Designing an antibody Fv against a putative restriction endonuclease domain

This site asks a binder to cover nonpolar helix side chains while also accommodating a glutamate, a pair of asparagines and a run of basic residues on nearby strands. The target is a putative restriction endonuclease domain-containing protein from Bacteroidota.

Target sequence: MLPEGTLSEVINNVLYMSPAPNFELQRLLSRLFTIMNVYIMENNLGECVFAPVDVFLGDSSVVQPDIIFIANANTGIIKDGKVKGAPDLIVEVLSGNKKHDLQGKKNLYEASGVQEYFIIHPDSKDVITYYLSNNTFVLQESKKEKIKSKILRKTISFL

Starting heavy and light variable domains: VH: EVQLVQSGAEVKKPGSSVKVSCKASGGSLSISEVSWVRQAPGQGLEWMGGIYPAVQHANYAQKFQGRVTITADESTSTAYMELSSLRSEDTAVYYCARARYLASGEVKFSWGQGTLVTVSS VL: NFMLTQPHSVSESPGKTVTISCTRSSGNIGSSFVYWYQQRPGSAPTTVIYRDDKRPSGVPDRFSGSIDSSSNSASLTISGLKTEDEADYYCQSDDMDTNEEVFGGGTKLTVL

Predicted structure:
Amino acid sequence: MLPEGTLSEVINNVLYMSPAPNFELQRLLSRLFTIMNVYIMENNLGECVFAPVDVFLGDSSVVQPDIIFIANANTGIIKDGKVKGAPDLIVEVLSGNKKHDLQGKKNLYEASGVQEYFIIHPDSKDVITYYLSNNTFVLQESKKEKIKSKILRKTISFL
Amino acid sequence: EVQLVQSGAEVKKPGSSVKVSCKASGGSLSISEVSWVRQAPGQGLEWMGGIYPAVQHANYAQKFQGRVTITADESTSTAYMELSSLRSEDTAVYYCARARYLASGEVKFSWGQGTLVTVSS
Amino acid sequence: NFMLTQPHSVSESPGKTVTISCTRSSGNIGSSFVYWYQQRPGSAPTTVIYRDDKRPSGVPDRFSGSIDSSSNSASLTISGLKTEDEADYYCQSDDMDTNEEVFGGGTKLTVL
């Protein structure tokens, strides 16, 4: 077992080590998180936190999403200082062109019951959006620089 | 109690600009969005834009894009709305508004008293 | 943008109940939170309902908000009407495609 605080993920029993994020990526995430969390707190919608945070999805996967939201009705997944179950909403910024960031994570989150999954391309600022419908992620029209969330009932512009 | 206090009424000529201030008395602007809404005489409420002061991020109604600039100065606890290229149809009362999150979980809403801007042709 | 349509005016007697509707023209009323504002003549608006059905501190519990998905509308209900409730009432919701706040046209409530 790796030391706590290690920047790594396990997806279907396969370990992936992560490099440290660059400043521009962290700046983007900081701005987005600030706007999202202010709105979430103002409206008492649930819990919003940012990486690193371990999210256990079944017995074979632990991920560290960039931002998660857990609605009030779902806060029971927060146990022993860890997240043990699917957050309602996940945001990730691509760290390059890695297939597991697009395919493997998409499949994992879908199977785990994540309701909304947003993927931000760091250069173009395009946001790939998936909403869960009938246990399947349905790809939505891409939005530039915006998170359109049905769960939050808000479109969040972050640039 | 924290109030939003706006600058006084203004009379402007067409083609000029106006800058309306909105000061949070007795506190900071907070991290919450400050919205700007106007009301022409005898008409309803119309959103112009808003700002998140903590990150200086403004959104604008498409109708006003290019003519409106919304800013915030945290050091003076003041938000500003500037409307340029004024026309007679910009004659209205301009309001600022915000929500404030309290530690109790309550949300308090504040509206400024309004600023009448008259654009005389 | 969608429109929020309100009746132009409503009237009712003191002590009675009135309901003011707010119908969304396109998209789903449940997509965004609905807010309600009261504006007495010559005064700034005040918020009487936020997030569909919540009352700010100081707003009497005879004010209530609701959402009806089947008619794609929101409603403000005022029971036990008082003469002080005579005002203009506006609904408001966000357009999530344009990120704009959309107001209804307003309803003049007369308490006879």
């Amino acid at each position: 077992m790796l030391p706590e605080g290690t920047l790594s993920e396990v997806i279907n029993n396969v370990l992936y080590m992560s490099p440290a994020p660059n400043f521009e990526l962290q700046r983007l995430l900081s701005r987005l998180f600030t706007i999202m969390n202010v709105y979430i707190m103002e409206n008492n919608l649930g819990e919003c936190v940012f990486a690193p945070v371990d999210v256990f999805l079944g017995d074979s996967s632990v991920v560290q999403p960039d931002i998660i939201f857990i609605a009030n009705a779902n806060t029971g997944i927060i146990k022993d200082g860890k997240v043990k179950g699917a957050p309602d909403l996940i945001v990730e910024v691509l760290s390059g062109n890695k297939k597991h960031d697009l395919q493997g994570k998409k499949n994992l989150y879908e199977a785990s019951g994540v309701q909304e999954y947003f993927i931000i391309h760091p250069d173009s600022k395009d946001v790939i959006t998936y909403y869960l419908s009938n246990n399947t992620f349905v790809l939505q029209e891409s939005k530039k620089e915006k998170i359109k969330s049905k769960i939050l009932r808000k479109t969040i512009s972050f640039l | 109690e924290v109030q939003l206090v706006q600058s006084g009424a203004e009379v402007k000529k067409p083609g000029s600009s106006v800058k309306v201030s909105c000061k949070a008395s007795g506190g900071s602007l907070s991290i919450s969005e400050v919205s700007w809404v106007r009301q022409a005489p005898g008409q309803g409420l119309e959103w112009m834009g808003g700002i998140y002061p903590a990150v200086q991020h403004a959104n604008y109604a498409q109708k006003f894009q290019g003519r409106v600039t919304i800013t915030a100065d945290e050091s003076t606890s003041t938000a500003y709305m500037e409307l340029s290229s004024l026309r007679s149809e910009d004659t209205a009362v301009y309001y600022c508004a915000r929500a404030r999150y309290l530690a109790s979980g309550e949300v308090k809403f504040s509206w400024g008293q309004g600023t009448l801007v008259t654009v005389s042709s | 943008n969608f429109m929020l349509t309100q009746p132009h005016s409503v009237s009712e007697s003191p002590g009675k109940t009135v309901t003011i509707s707010c119908t969304r023209s396109s998209g789903n009323i449940g997509s965004s939170f609905v807010y309600w504002y009261q504006q007495r003549p010559g005064s700034a608006p005040t918020t009487v309902i936020y997030r569909d059905d919540k009352r700010p501190s100081g707003v009497p519990d005879r004010f209530s908000g609701s959402i009806d998905s089947s008619s794609n509308s929101a409603s403000l209900t005022i029971s036990g009407l008082k003469t002080e409730d005579e005002a203009d009432y506006y609904c408001q919701s966000d357009d999530m495609d344009t990120n704009e706040e959309v107001f209804g046209g307003g309803t003049k409530l007369t308490v006879l």

All structures here are computed, and each effect on binding is judged from a prediction model's view of the interface, not from measurement. Numbering is sequential along each chain and follows no antibody scheme. Each variant is compared with the parent, the best design up to that point.

Problem: Light Asp94, in CDR-L3, forms a salt bridge with target Lys154. What does light D94T do?

Solution: It is predicted to weaken binding, and the parent stays. The model cannot place this variant with confidence, so its contacts are unknown. A neutral threonine cannot make the salt bridge, which is the likely cost.

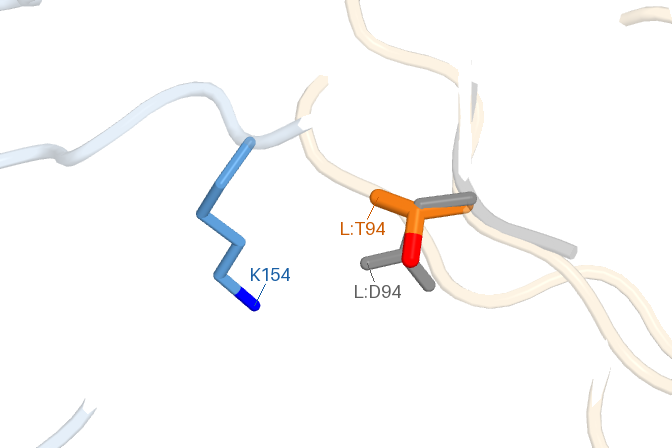
Light D94T beside target Lys154, with the old side chain gray, the new one orange and target residues blue. Each close-up shows one of several predicted models, with close polar atoms joined by dashes; the description keeps to bonds found in a majority of the models.

Problem: Heavy Tyr101, in CDR-H3, rests against target Met41 and Glu42. How does heavy Y101Q fare?

Solution: The modelled interface improves greatly, and this variant becomes the parent. Gln101 still touches target Met41 and hydrogen-bonds to its backbone and to target Asn44. Among other shifts, heavy Glu33 gains a backbone hydrogen bond to target Glu42, although their like charges come close, and heavy Ile31 leaves target Val38. A slender amide probably suits the polar groups at this helix end better than a ring does.

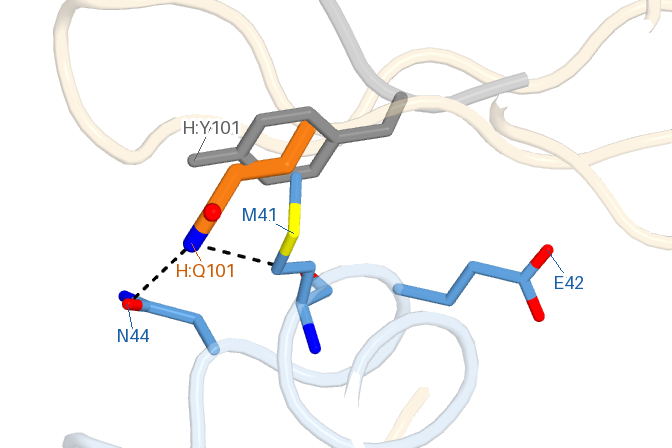
Heavy Y101Q with target Met41, Glu42 and Asn44.

Problem: Light Tyr35, in CDR-L1, hydrogen-bonds to target Asn43. What follows from light Y35N?

Solution: The variant is less likely to bind, by the model, and is dropped. Asn35 makes no lasting contact with the target, and light Phe33 loses its contact with target Tyr39. Asparagine can form hydrogen bonds but is probably too short to reach.

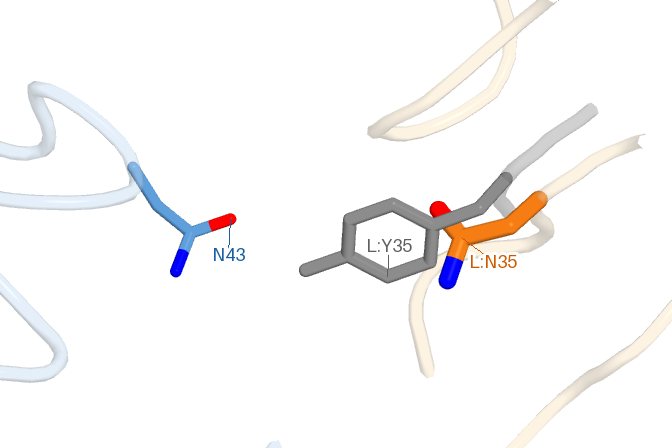
Light Y35N with target Asn43.

Problem: Heavy His57, in CDR-H2, lies against target Ile35, Ser157, Phe158 and Leu159, and hydrogen-bonds to target Arg31 and the Ser157 backbone. What is the effect of heavy H57S?

Solution: The replacement is predicted to be damaging, so histidine stays. Ser57 only grazes target Ile35, Ser157 and Leu159, while light Asn99 gains a hydrogen bond to Ser157. Serine seems too small to cover this largely nonpolar patch.

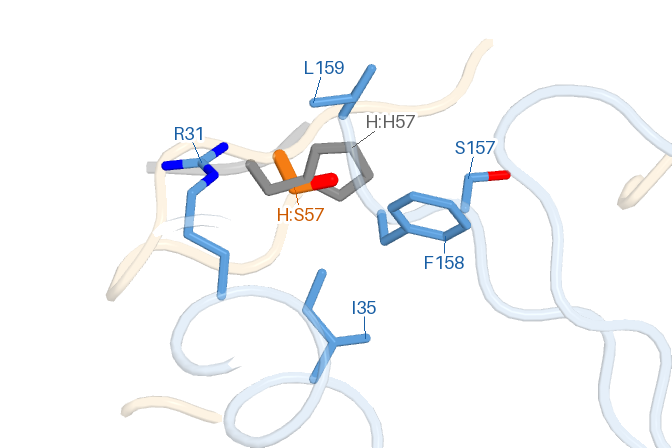
Heavy H57S with target Arg31, Ile35, Ser157, Phe158 and Leu159.

Problem: Light Arg51, in CDR-L2, hydrogen-bonds to the backbone of target Asn43 and Asn44 and touches target Asn43 and Leu45. What happens with light R51W?

Solution: Predicted binding weakens sharply, and the parent is kept. No reliable bound arrangement emerges. A rigid indole presumably cannot reproduce the way a long, flexible arginine offers several donors to backbone carbonyls.

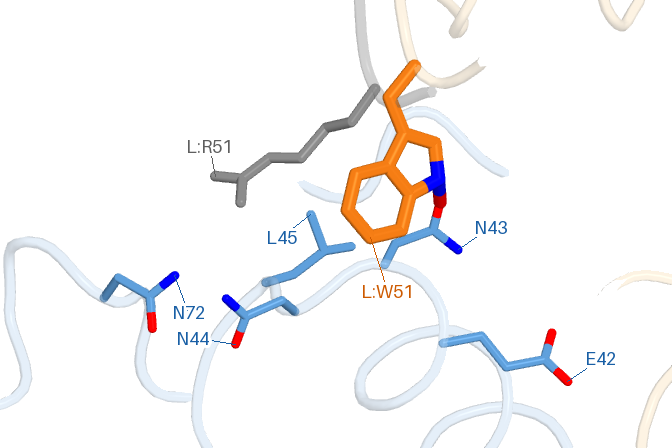
Light R51W with target Glu42, Asn43, Asn44, Leu45 and Asn72.

Problem: Light Tyr50, a framework residue, sits against target Asn43. How does light Y50I compare?

Solution: It is predicted to be tolerated, with no clear gain, so the parent stands. Ile50 has no consistent target contact. Light Arg51 loses its bond to the target Asn44 backbone and light Phe33 leaves target Tyr39, while light Asn99 meets target Thr155. The tyrosine's own contact appears dispensable.

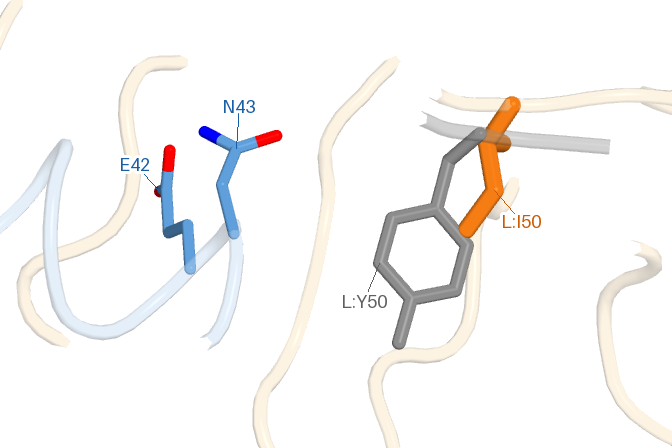
Light Y50I with target Glu42 and Asn43.

Problem: With light Tyr50 still against target Asn43, what does light Y50N do?

Solution: The modelled interface deteriorates, and tyrosine is retained. Like isoleucine, Asn50 loses touch with the target, and light Arg51 and Phe33 suffer the same losses. In addition, heavy Ala99 leaves target Glu42. The contacts hardly separate the two variants, but a sizeable, mostly nonpolar side chain here may support the neighboring loops.

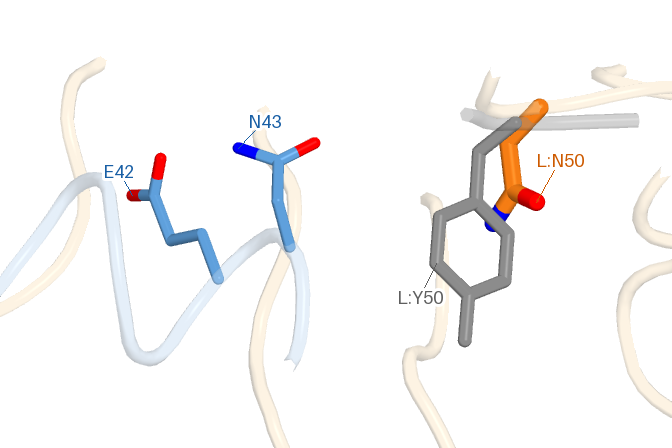
Light Y50N with target Glu42 and Asn43.

Problem: Heavy Gln101 touches target Met41 and hydrogen-bonds to its backbone and to target Asn44. What comes of heavy Q101F?

Solution: By the model, this variant is far less likely to bind, and glutamine stays. Phe101 lies on target Met41 and Glu42, as the original tyrosine does, without the amide's hydrogen bonds. Heavy Glu33 and Ala99 both lose contact with target Glu42. Both rings fall well short of glutamine, which suggests that hydrogen bonding matters here.

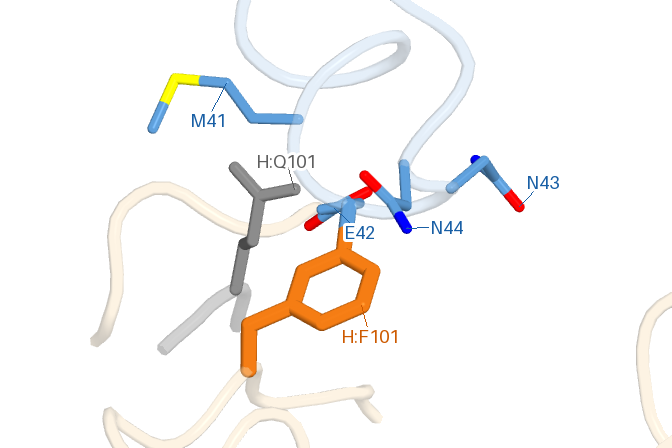
Heavy Q101F with target Met41, Glu42, Asn43 and Asn44.

Problem: Light Phe33, in CDR-L1, contacts target Tyr39, Leu45 and Arg153. What is the effect of light F33L?

Solution: It is predicted to strengthen binding and joins heavy Y101Q in the new parent. Leu33 keeps target Tyr39 and Arg153 and trades Leu45 for Asn43, while light Ser32 gains a backbone hydrogen bond to target Arg153. The smaller nonpolar side chain may let the loop settle closer.

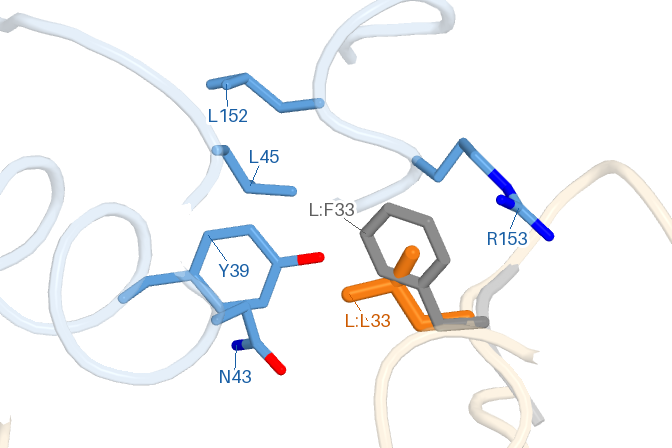
Light F33L with target Tyr39, Asn43, Leu45, Leu152 and Arg153.

Problem: Light Leu33 now sits among target Tyr39, Asn43 and Arg153. How does light L33D fare?

Solution: The replacement is predicted to be severely damaging, so leucine remains. The model finds no trustworthy placement for the variant. Despite the nearby arginine, aspartate probably gives up nonpolar packing and pays a penalty for partly burying its charge.

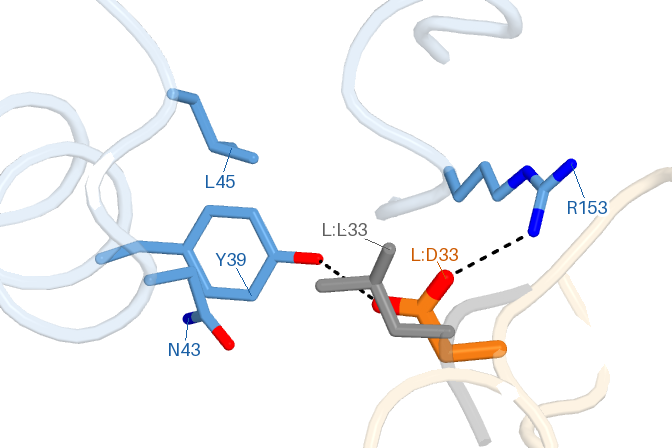
Light L33D with target Tyr39, Asn43, Leu45 and Arg153.

Problem: Light Tyr50 also touches target Asn43 in the parent carrying light Leu33. What does light Y50N do in this setting?

Solution: Again it is predicted to weaken binding and is not kept. Asn50 holds no steady contact, and light Arg51 shifts its packing from target Leu45 to Asn43. A similar outcome in two parents suggests that a small polar residue suits this framework position poorly.

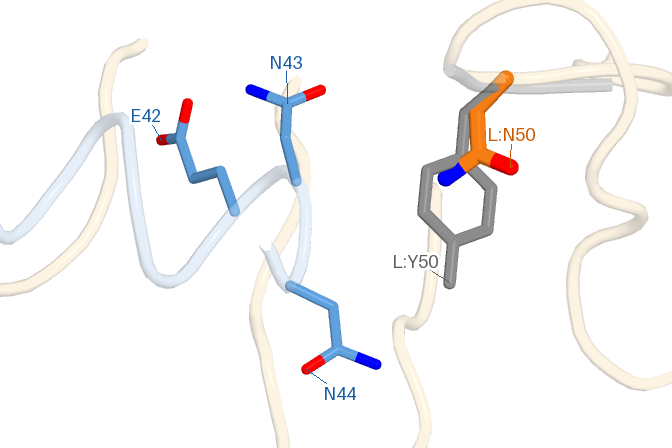
Light Y50N with target Glu42, Asn43 and Asn44.

Problem: Heavy His57 hydrogen-bonds to target Arg31 and Ser157 and covers target Ile35, Ser157, Phe158 and Leu159. What follows from heavy H57I?

Solution: The modelled interface deteriorates, leaving the parent in place. Ile57 reaches only target Ile35. Heavy Glu33 and Val55 lose their backbone hydrogen bonds to target Glu42 and Arg31, respectively, though light Asn99 gains a bond to target Ser157. Nonpolar character alone seems insufficient, perhaps because a branched chain cannot span the patch.

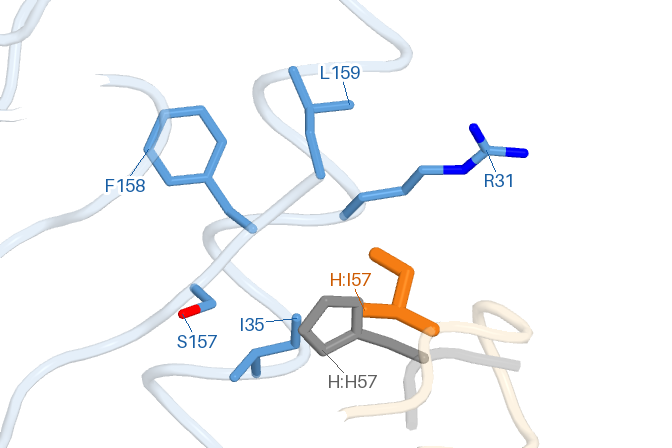
Heavy H57I with target Arg31, Ile35, Ser157, Phe158 and Leu159.

Problem: Heavy Tyr52, in CDR-H2, leans on target Ile35 and Val38. What happens with heavy Y52W?

Solution: The model rates the variant less likely to bind, and tyrosine stays. Trp52 touches the same residues, but its neighbors rearrange. Heavy Ile31 and Ser32 gain target contacts, while heavy Glu33 loses its bond to target Glu42 and heavy His57 leaves target Phe158. The larger ring may disturb the surrounding fit.

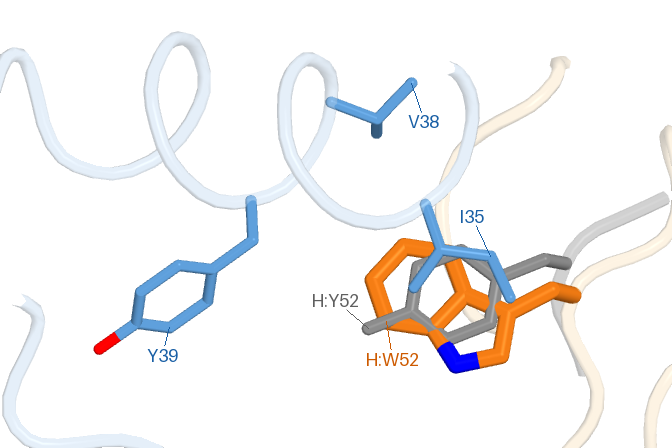
Heavy Y52W with target Ile35, Val38 and Tyr39.

Problem: Heavy His57 combines hydrogen bonds to target Arg31 and Ser157 with packing against Ile35 and the end of the target chain. How does heavy H57F compare?

Solution: Predicted binding is about unchanged, and the parent is retained. Phe57 lacks the hydrogen bonds but contacts target Arg31, Ile35, Ser157, Phe158 and Leu159. Light Asn99 bonds to target Ser157, as it does with serine or isoleucine here, so that bond cannot explain the difference. A flat ring spanning the patch is probably what counts.

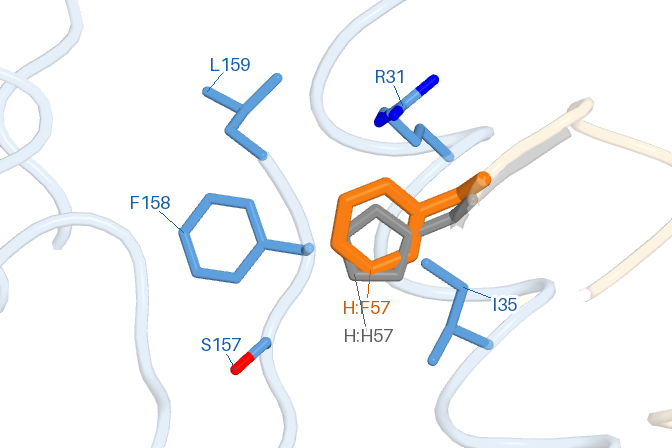
Heavy H57F with target Arg31, Ile35, Ser157, Phe158 and Leu159.

Problem: Heavy Ala99, in CDR-H3, touches target Glu42. What does heavy A99Y do?

Solution: It is predicted to be damaging, and alanine is kept. Tyr99 still meets target Glu42, but heavy Val107 no longer does, and light Arg51 adds packing against target Asn43. The extra bulk may simply displace a neighbor.

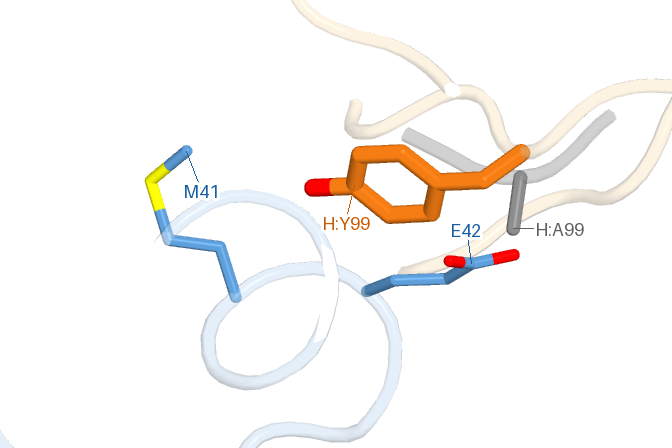
Heavy A99Y with target Met41 and Glu42.

The best design overall is heavy Y101Q + light F33L. Its interface is modelled with confidence, and it is predicted to be far more likely to bind than the start.

Final sequences: VH: EVQLVQSGAEVKKPGSSVKVSCKASGGSLSISEVSWVRQAPGQGLEWMGGIYPAVQHANYAQKFQGRVTITADESTSTAYMELSSLRSEDTAVYYCARARQLASGEVKFSWGQGTLVTVSS VL: NFMLTQPHSVSESPGKTVTISCTRSSGNIGSSLVYWYQQRPGSAPTTVIYRDDKRPSGVPDRFSGSIDSSSNSASLTISGLKTEDEADYYCQSDDMDTNEEVFGGGTKLTVL

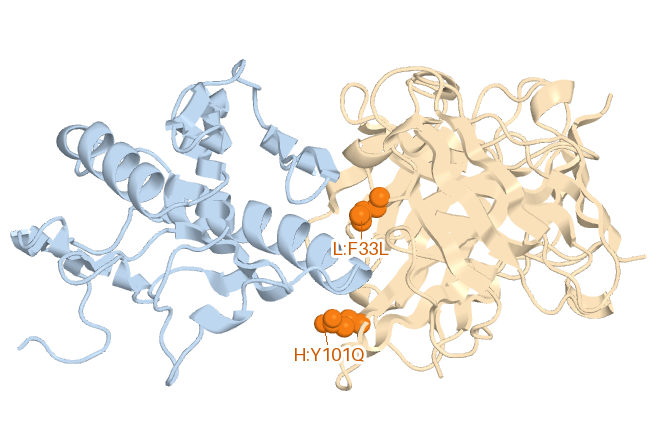
The whole final complex, with the target pale blue, the binder pale orange and the side chains that differ from the start as orange spheres.

Around the target's helix end, from Met41 to Asn44, the predictions favor hydrogen-bonding side chains with enough reach: glutamine at heavy 101, tyrosine at light 35 and arginine at light 51. On the patch around target Ile35, they favor a flat ring, histidine or phenylalanine, at heavy 57, and tyrosine over tryptophan at heavy 52. Toward the basic strand, they favor leucine at light 33 beside target Arg153 and aspartate at light 94 opposite target Lys154. Light 50 accepts tyrosine or isoleucine.

The predictions argue against aromatic rings at heavy 101, heavy 99 and light 51, and against serine or isoleucine at heavy 57. They also disfavor aspartate at light 33, short amides at light 35 and 50, and loss of the charge at light 94.